The surface this nanobody covers on a DUF4160 domain-containing protein from Leptolyngbyaceae combines a charged helical face, a loop with adjacent prolines and a neighbouring polar stretch.

Target: MVPTLLQTGDIRILVYPGDHPPIHVHVVTKDRSLEVKINISGSEPIEMRPAKDERMKTTAKHTRQALKLCSDNLEMLRVGAEKYYAAQ

Starting nanobody, numbered sequentially along its chain: QVQLVESGGGLVQAGGSLRLSCAASGFTVSTYYMAWYRQAPGKEREWVAAIFSLIDATKYADSVKGRFTISRDNAKNTVYLQMNSLKPEDTAVYYCYVDMNTDYWGQGTQVTVSA

The predicted pose of the binder on its target:
């Protein structure tokens, strides 16, 4: 099960099973065409590069939207991610 | 400048106890996810225990559950690992870790458990 921490418009913010620190979220379009990882463990969200074995794509527009959404909801997202991490 | 300084390691007989300390500077320990990792000779560094920042929770690797306890003392800006019922397989260098947009690691402290 992949919990959705936030859904708004075409965007979902998710935490995946097996994710580990740095604490991060995946920001995905509903059609799954765009995905970016955002580090939320500090005072500001930061884009993360995909791992070597990950296949995900983003655009500058999607990344800007992801950073904005994460910034606007940072504490709620961090709490949600920590709760999911602790439950696994 | 972020710094993590581990201490409290040493040589102990199986069944004994040690308490590791991780003195932090440059940030407040209560604000960030912190953890202990360990690395035995010839093995990959492995996660041992974690203490969360925004929820009141701790988590442990299966191999140490019931024997190890992670805690923090906010007044001393220090995170601890209480290790009880130590086994030779716990022999490793123990590292303190903080998640602050990037990974920060301490220098490590050696724990050696003799049979």
């Amino acid at each position: 099960m992949v919990p959705t921490l936030l859904q708004t418009g075409d965007i979902r913010i998710l935490v995946y099973p097996g994710d580990h620190p740095p604490i991060h979220v995946h920001v995905v379009t509903k059609d799954r065409s765009l995905e970016v990882k955002i580090n939320i463990s500090g005072s500001e969200p930061i884009e993360m590069r995909p791992a070597k074995d990950e296949r995900m794509k983003t655009t500058a527009k999607h990344t800007r939207q992801a950073l904005k959404l994460c910034s606007d909801n940072l504490e709620m997202l961090r709490v949600g991610a920590e709760k999911y991490y602790a439950a696994q | 400048q972020v710094q993590l300084v581990e201490s409290g390691g040493g040589l102990v007989q199986a069944g004994g106890s040690l308490r590791l300390s991780c003195a932090a500077s440059g940030f407040t320990v209560s604000t960030y996810y912190m953890a202990w990792y360990r690395q035995a000779p010839g093995k990959e560094r492995e996660w041992v225990a974690a203490i969360f920042s925004l929820i009141d929770a701790t988590k442990y690797a299966d191999s140490v559950k019931g024997r190890f306890t992670i805690s923090r003392d906010n007044a001393k800006n220090t995170v601890y690992l209480q290790m009880n019922s130590l086994k030779p397989e716990d022999t490793a260098v123990y590292y303190c870790y903080v998640d602050m947009n990037t990974d920060y690691w301490g220098q490590g402290t050696q724990v050696t458990v003799s049979a």

Nothing here is measured: every structure and outcome is a computed prediction.

Initially, the binder's CDR2 loop lies against the helix around target Glu82, while CDR3 reaches target Pro21, Pro22 and Ser41. All swaps are in the binder, and each mutant is built from and compared with the incumbent, the best design so far.

## Positions 59 and 97

Is there any binding benefit from lysine 59 to isoleucine with tyrosine 97 to phenylalanine? None; the pair is a predicted liability. Isoleucine cannot reproduce the lysine's hydrogen bonds to the backbone of target Tyr85 and Gln88, but the mutant has no reliable pose to confirm that explanation.

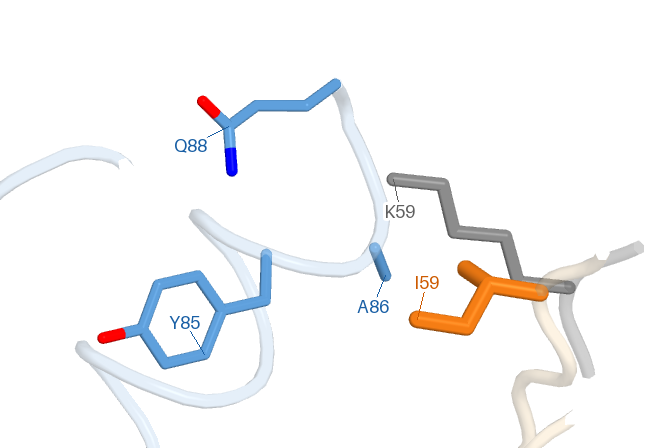
Lysine 59 to isoleucine beside target Tyr85 and Gln88, with the old side chain gray, the new orange and target residues blue. Only one of the repeated predictions is pictured each time, with dashes for its possible hydrogen bonds; the discussion ignores those that don't recur across predictions.

## Positions 52, 54 and 59

Do phenylalanine 52 to leucine, leucine 54 to arginine and lysine 59 to isoleucine weaken binding? Yes, they are predicted to. All three original residues rest against the target helix. The mutant's placement is uncertain, and no single swap can be blamed.

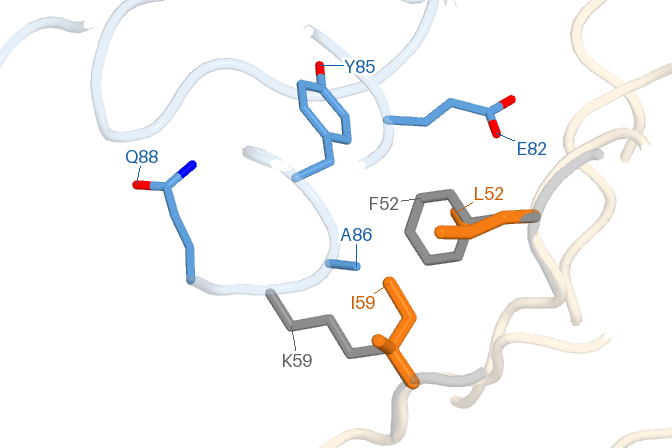
Lysine 59 to isoleucine and phenylalanine 52 to leucine, overlaid near target Glu82 and Tyr85.

## Positions 55, 97 and 99

Suppose someone swaps isoleucine 55 to valine, tyrosine 97 to lysine and aspartate 99 to leucine. Is that a binding upgrade? No, a predicted downgrade. No dependable pose emerges, though losing the ring against target Pro21 and the aspartate's hydrogen bonds to target Ile23 and Ser41 may matter.

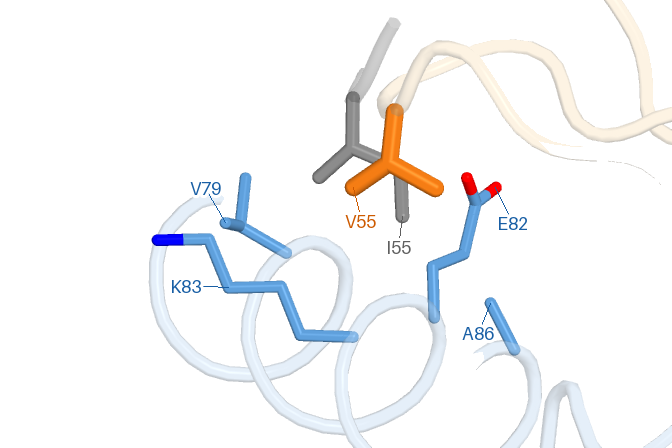
Isoleucine 55 to valine beside target Glu82 and Lys83.

## Positions 53, 54 and 100

Is complex formation favoured or disfavoured by serine 53 to glycine, leucine 54 to tryptophan and methionine 100 to glycine? Disfavoured, in the prediction. Glycine lacks the serine hydroxyl that bonds to target Glu82, and tryptophan may crowd the helix, but the new contacts are unresolved.

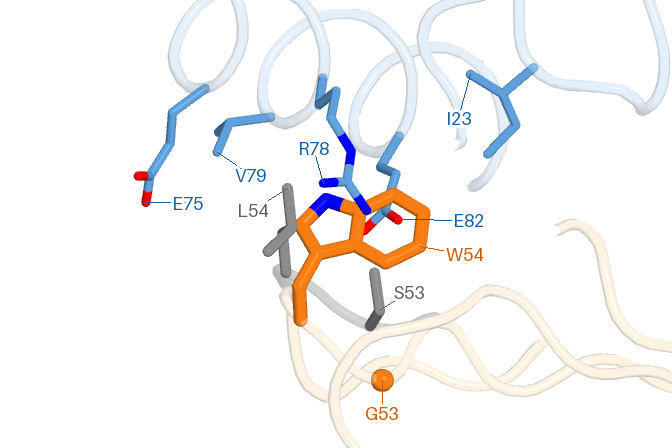
Leucine 54 to tryptophan and serine 53 to glycine, overlaid near target Arg78 and Glu82.

## Positions 33, 54 and 99

Could tyrosine 33 to threonine, leucine 54 to arginine and aspartate 99 to serine give a tighter hold? Yes, a tighter predicted hold, and this mutant becomes the incumbent.

Threonine keeps the packing against target Pro21 and Ile23 and adds a hydrogen bond to target Glu82. Arginine preserves leucine's helix contacts and forms a salt bridge with target Glu75, despite the nearby positive charge of target Arg78. Serine bonds to target Asn39 instead of Ile23 and Ser41.

Binder Ala35, Tyr37 and Trp47 gain contacts with the target's proline loop, while binder Asn101 loses its original hydrogen bonds. Smaller side chains may let that loop settle closer, though the swaps' contributions cannot be separated.

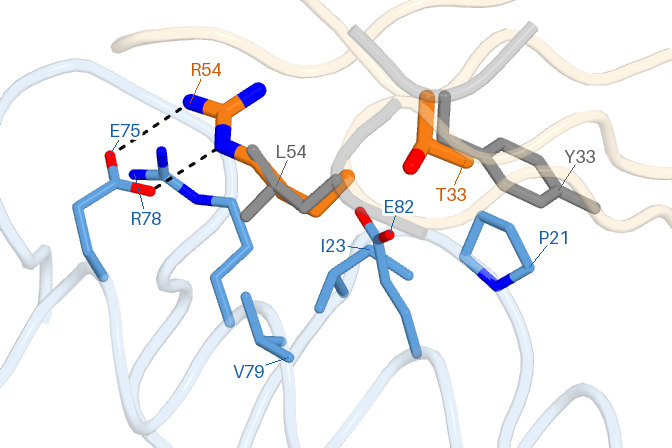
Leucine 54 to arginine and tyrosine 33 to threonine beside target Pro21, Glu75 and Glu82.

## Positions 35 and 97

Does binding gain anything from alanine 35 to isoleucine with tyrosine 97 to asparagine? Nothing; they are a computed liability. Isoleucine still touches target Pro21, but asparagine loses the tyrosine's packing on both prolines, and binder Thr33 slips off target Pro21. An aromatic face probably suits these proline rings better than a small amide.

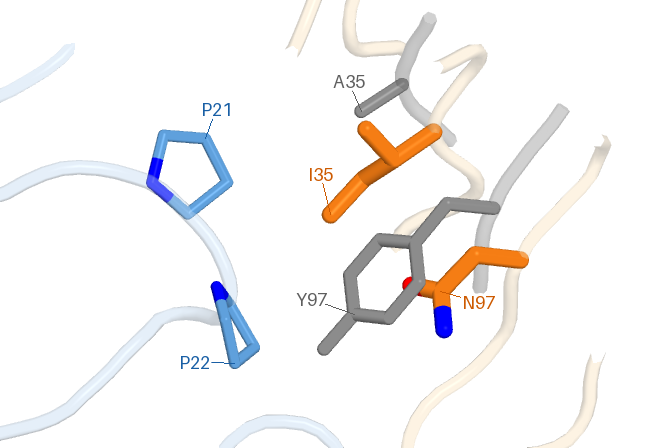
Alanine 35 to isoleucine and tyrosine 97 to asparagine beside target Pro21 and Pro22.

## Positions 33 and 54

Do threonine 33 to phenylalanine and arginine 54 to serine weaken binding? Yes, as modelled. Phenylalanine reaches target Tyr85, but the threonine's bond to target Glu82 and the salt bridge to target Glu75 disappear. Binder Ala35, Tyr37 and Trp47 lose their loop contacts, suggesting that a ring at 33 holds that loop away.

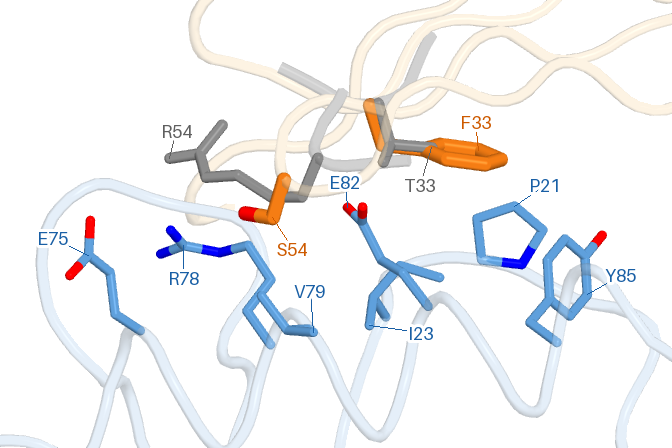
Arginine 54 to serine and threonine 33 to phenylalanine beside target Glu75, Glu82 and Tyr85.

## Positions 54 and 97

Would swapping arginine 54 to glutamate and tyrosine 97 to phenylalanine upgrade binding? Yes, a predicted upgrade, and both swaps join the incumbent. Glutamate forms a salt bridge with target Arg78 while sitting near like-charged target Glu75, mirroring arginine's arrangement: this patch offers either charge a partner. Phenylalanine covers both target prolines without a hydroxyl. Either swap could supply the gain.

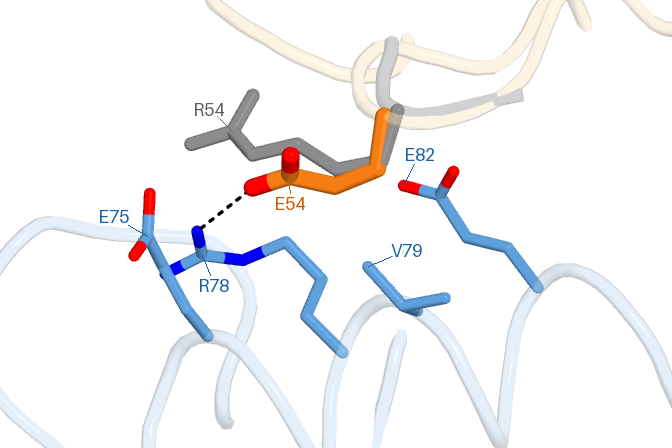
Arginine 54 to glutamate beside target Glu75 and Arg78.

## Positions 52, 59 and 99

Do phenylalanine 52 to methionine, lysine 59 to methionine and serine 99 to histidine favour or disfavour the complex? They strongly disfavour it in the prediction. Histidine may be too bulky where serine bonds to target Asn39, but the mutant cannot be placed reliably.

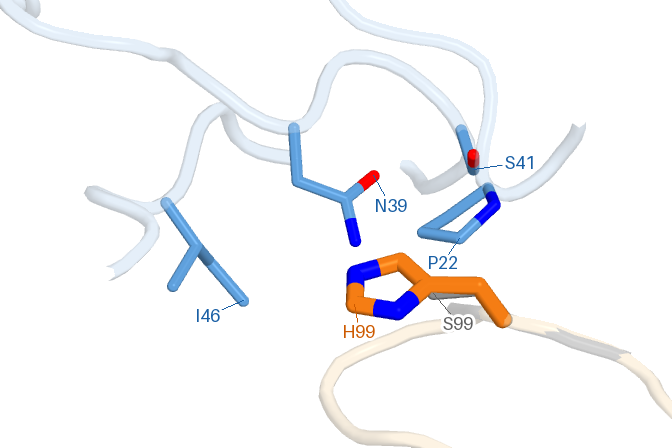
Serine 99 to histidine, overlaid near target Pro22 and Asn39.

## Positions 52 and 59

Is binding preserved with phenylalanine 52 to leucine and lysine 59 to isoleucine? No, predicted binding is greatly reduced. Both original side chains lean on target Tyr85, so shrinking them together may remove support this incumbent needs. No trustworthy pose is available to check.

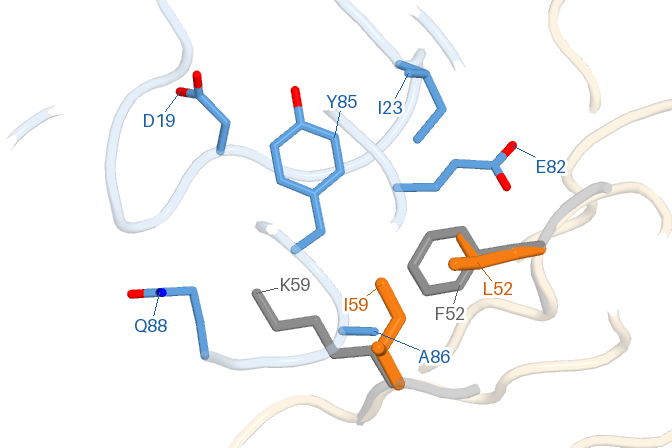
Lysine 59 to isoleucine and phenylalanine 52 to leucine, overlaid near target Tyr85 and Gln88.

## Positions 35, 50 and 103

Could alanine 35 to methionine, alanine 50 to tryptophan and aspartate 103 to tyrosine tighten the hold? No, a much looser hold is expected. Both alanines sit against target Pro21, whereas the aspartate only grazes the target. Crowding at the proline is plausible, although the new geometry is unclear.

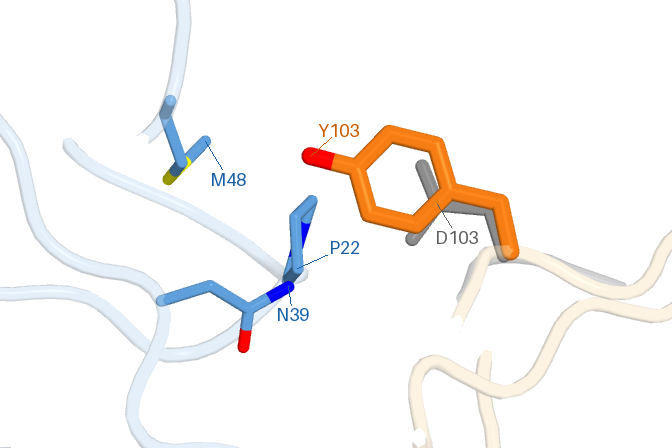
Aspartate 103 to tyrosine, overlaid near target Pro22 and Asn39.

## Positions 55, 97 and 99 again

Is there any binding benefit from isoleucine 55 to threonine, phenylalanine 97 to leucine and serine 99 to histidine? None; they are a large predicted liability. The swaps reduce hydrophobic surface beside target Lys83, remove the ring over the prolines and add bulk near target Asn39. Without a settled pose, all remain suspects.

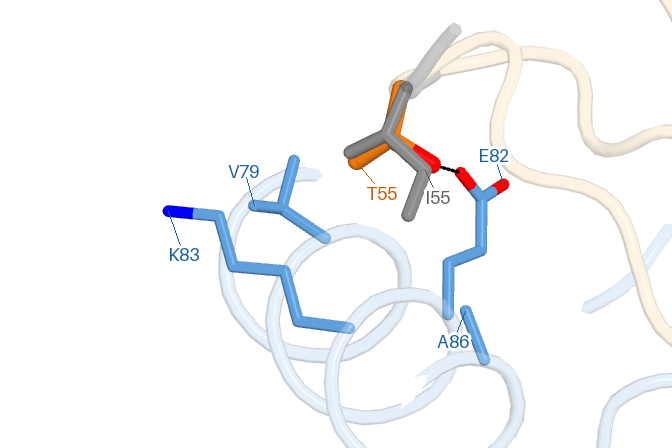
Isoleucine 55 to threonine beside target Glu82 and Lys83.

## Positions 59, 97 and 100

Do lysine 59 to threonine, phenylalanine 97 to tyrosine and methionine 100 to arginine weaken binding? Yes, severely, according to the prediction. Threonine may not reach target Tyr85 and Gln88 as lysine does. Tyrosine serves in earlier incumbents and the methionine only brushes target Gly42, so with the mutant's position uncertain, contacts explain little.

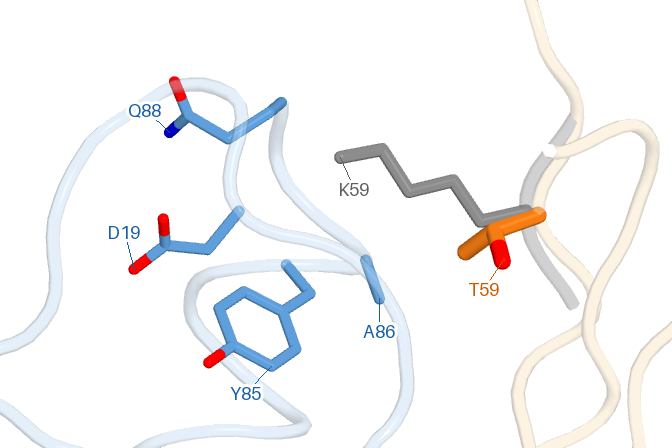
Lysine 59 to threonine, overlaid near target Tyr85 and Gln88.

## Positions 33, 55 and 59

Suppose the swaps are threonine 33 to valine, isoleucine 55 to asparagine and lysine 59 to glutamine. Is that a binding upgrade? No, a steep predicted downgrade. Valine lacks the hydroxyl that bonds to target Glu82, asparagine makes no lasting contact, and binder Ser53 loses its backbone bond to that same glutamate. New bonds, including glutamine's to the backbone of target Asp19, apparently cannot compensate.

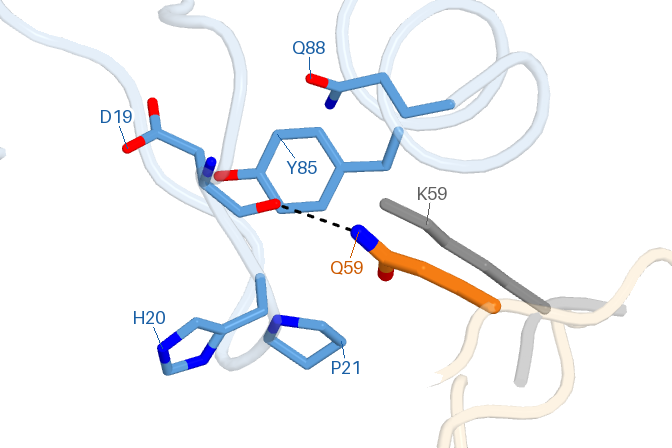
Lysine 59 to glutamine beside target Asp19, His20 and Tyr85.

## Positions 52, 54 and 59 again

Is complex formation favoured or disfavoured by phenylalanine 52 to leucine, glutamate 54 to arginine and lysine 59 to isoleucine? Favoured, as computed, and all three enter the incumbent. Arginine restores the salt bridge to target Glu75, leucine touches only target Glu82, and isoleucine only target Tyr85. Binder Asn101 gains hydrogen bonds to target Ser43.

The same leucine and isoleucine fare far worse alongside binder Glu54, so arginine makes the difference here. Yet this trio sets back the starting design, suggesting that it depends on the swaps at 33, 97 or 99.

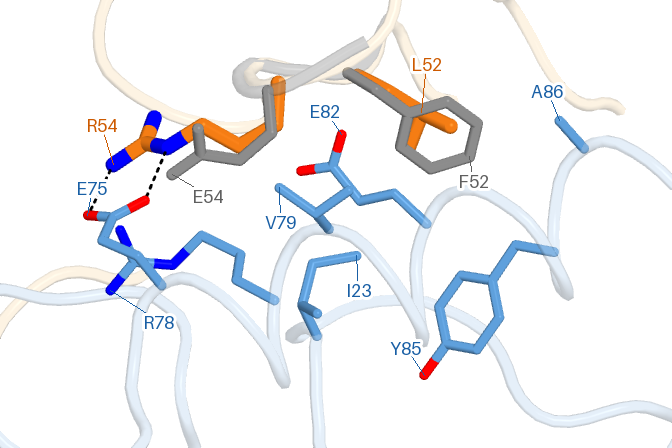
Glutamate 54 to arginine and phenylalanine 52 to leucine beside target Glu75, Arg78 and Glu82.

## Positions 32, 54 and 55

Is binding preserved with tyrosine 32 to histidine, arginine 54 to glutamine and isoleucine 55 to asparagine? No, it is predicted to fall sharply. Glutamine cannot form the salt bridge to target Glu75, and asparagine may replace isoleucine's helix packing poorly. The mutant's own contacts cannot be assigned.

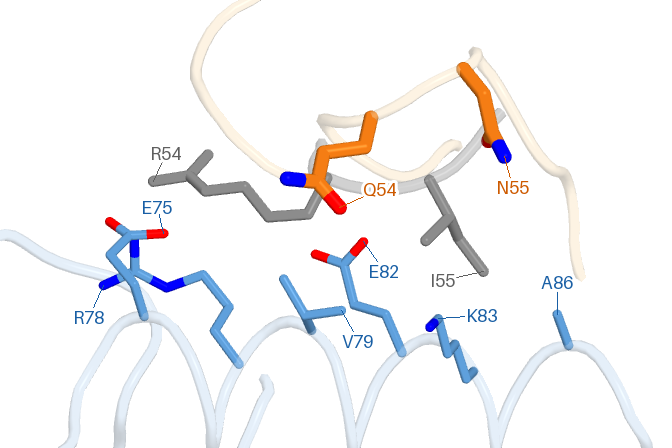
Arginine 54 to glutamine and isoleucine 55 to asparagine, overlaid near target Glu75, Glu82 and Lys83.

## Positions 52 and 101

Could leucine 52 to valine and asparagine 101 to leucine tighten the hold? No, the modelled hold is far looser. Valine may fall short of target Glu82, and leucine cannot make asparagine's bonds to target Ser43. No clear pose distinguishes these explanations.

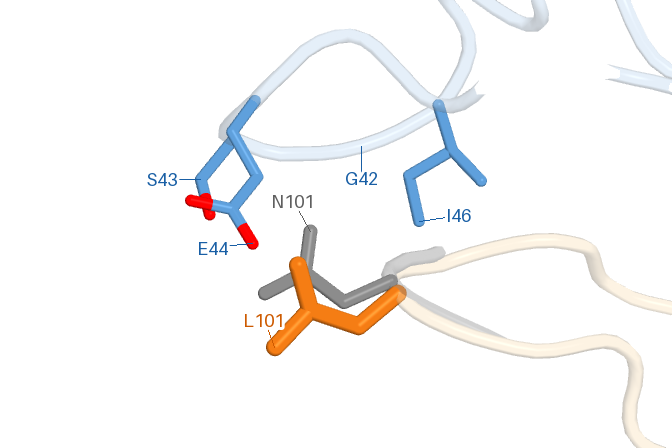
Asparagine 101 to leucine, overlaid near target Gly42 and Ser43.

## What this target wants

The best design overall: QVQLVESGGGLVQAGGSLRLSCAASGFTVSTYTMAWYRQAPGKEREWVAAILSRIDATIYADSVKGRFTISRDNAKNTVYLQMNSLKPEDTAVYYCFVSMNTDYWGQGTQVTVSA

It carries tyrosine 33 to threonine, phenylalanine 52 to leucine, leucine 54 to arginine, lysine 59 to isoleucine, tyrosine 97 to phenylalanine and aspartate 99 to serine. Its interface is confidently modelled, and its predicted binding is far better than the starting design's.

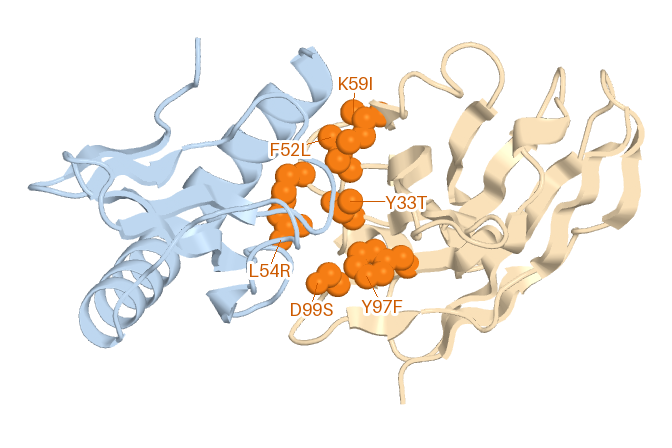
The whole final complex, target pale blue and binder pale orange, with changed side chains as orange spheres.

The predictions favour surrounding target Glu82 with hydrogen bonds from binder Thr33, Ser53 and the backbone of binder residues 53 to 55. They favour hydrophobic isoleucine at 55 and a charged side chain at 54, arginine rather than glutamate when binder Leu52 and Ile59 are present. Against the target's prolines, they favour an aromatic ring at binder position 97 and small residues at 35 and 50, supported by framework Tyr37 and Trp47. Polar binder Ser99 and Asn101 suit target Asn39 and Ser43.

They argue against bulk at binder positions 33, 35, 50 and 99, polar replacements at 55, and removing hydrogen-bonding groups at 33, 53 or 101. Because every mutant combines swaps, these preferences are inferences that may shift with the surrounding residues.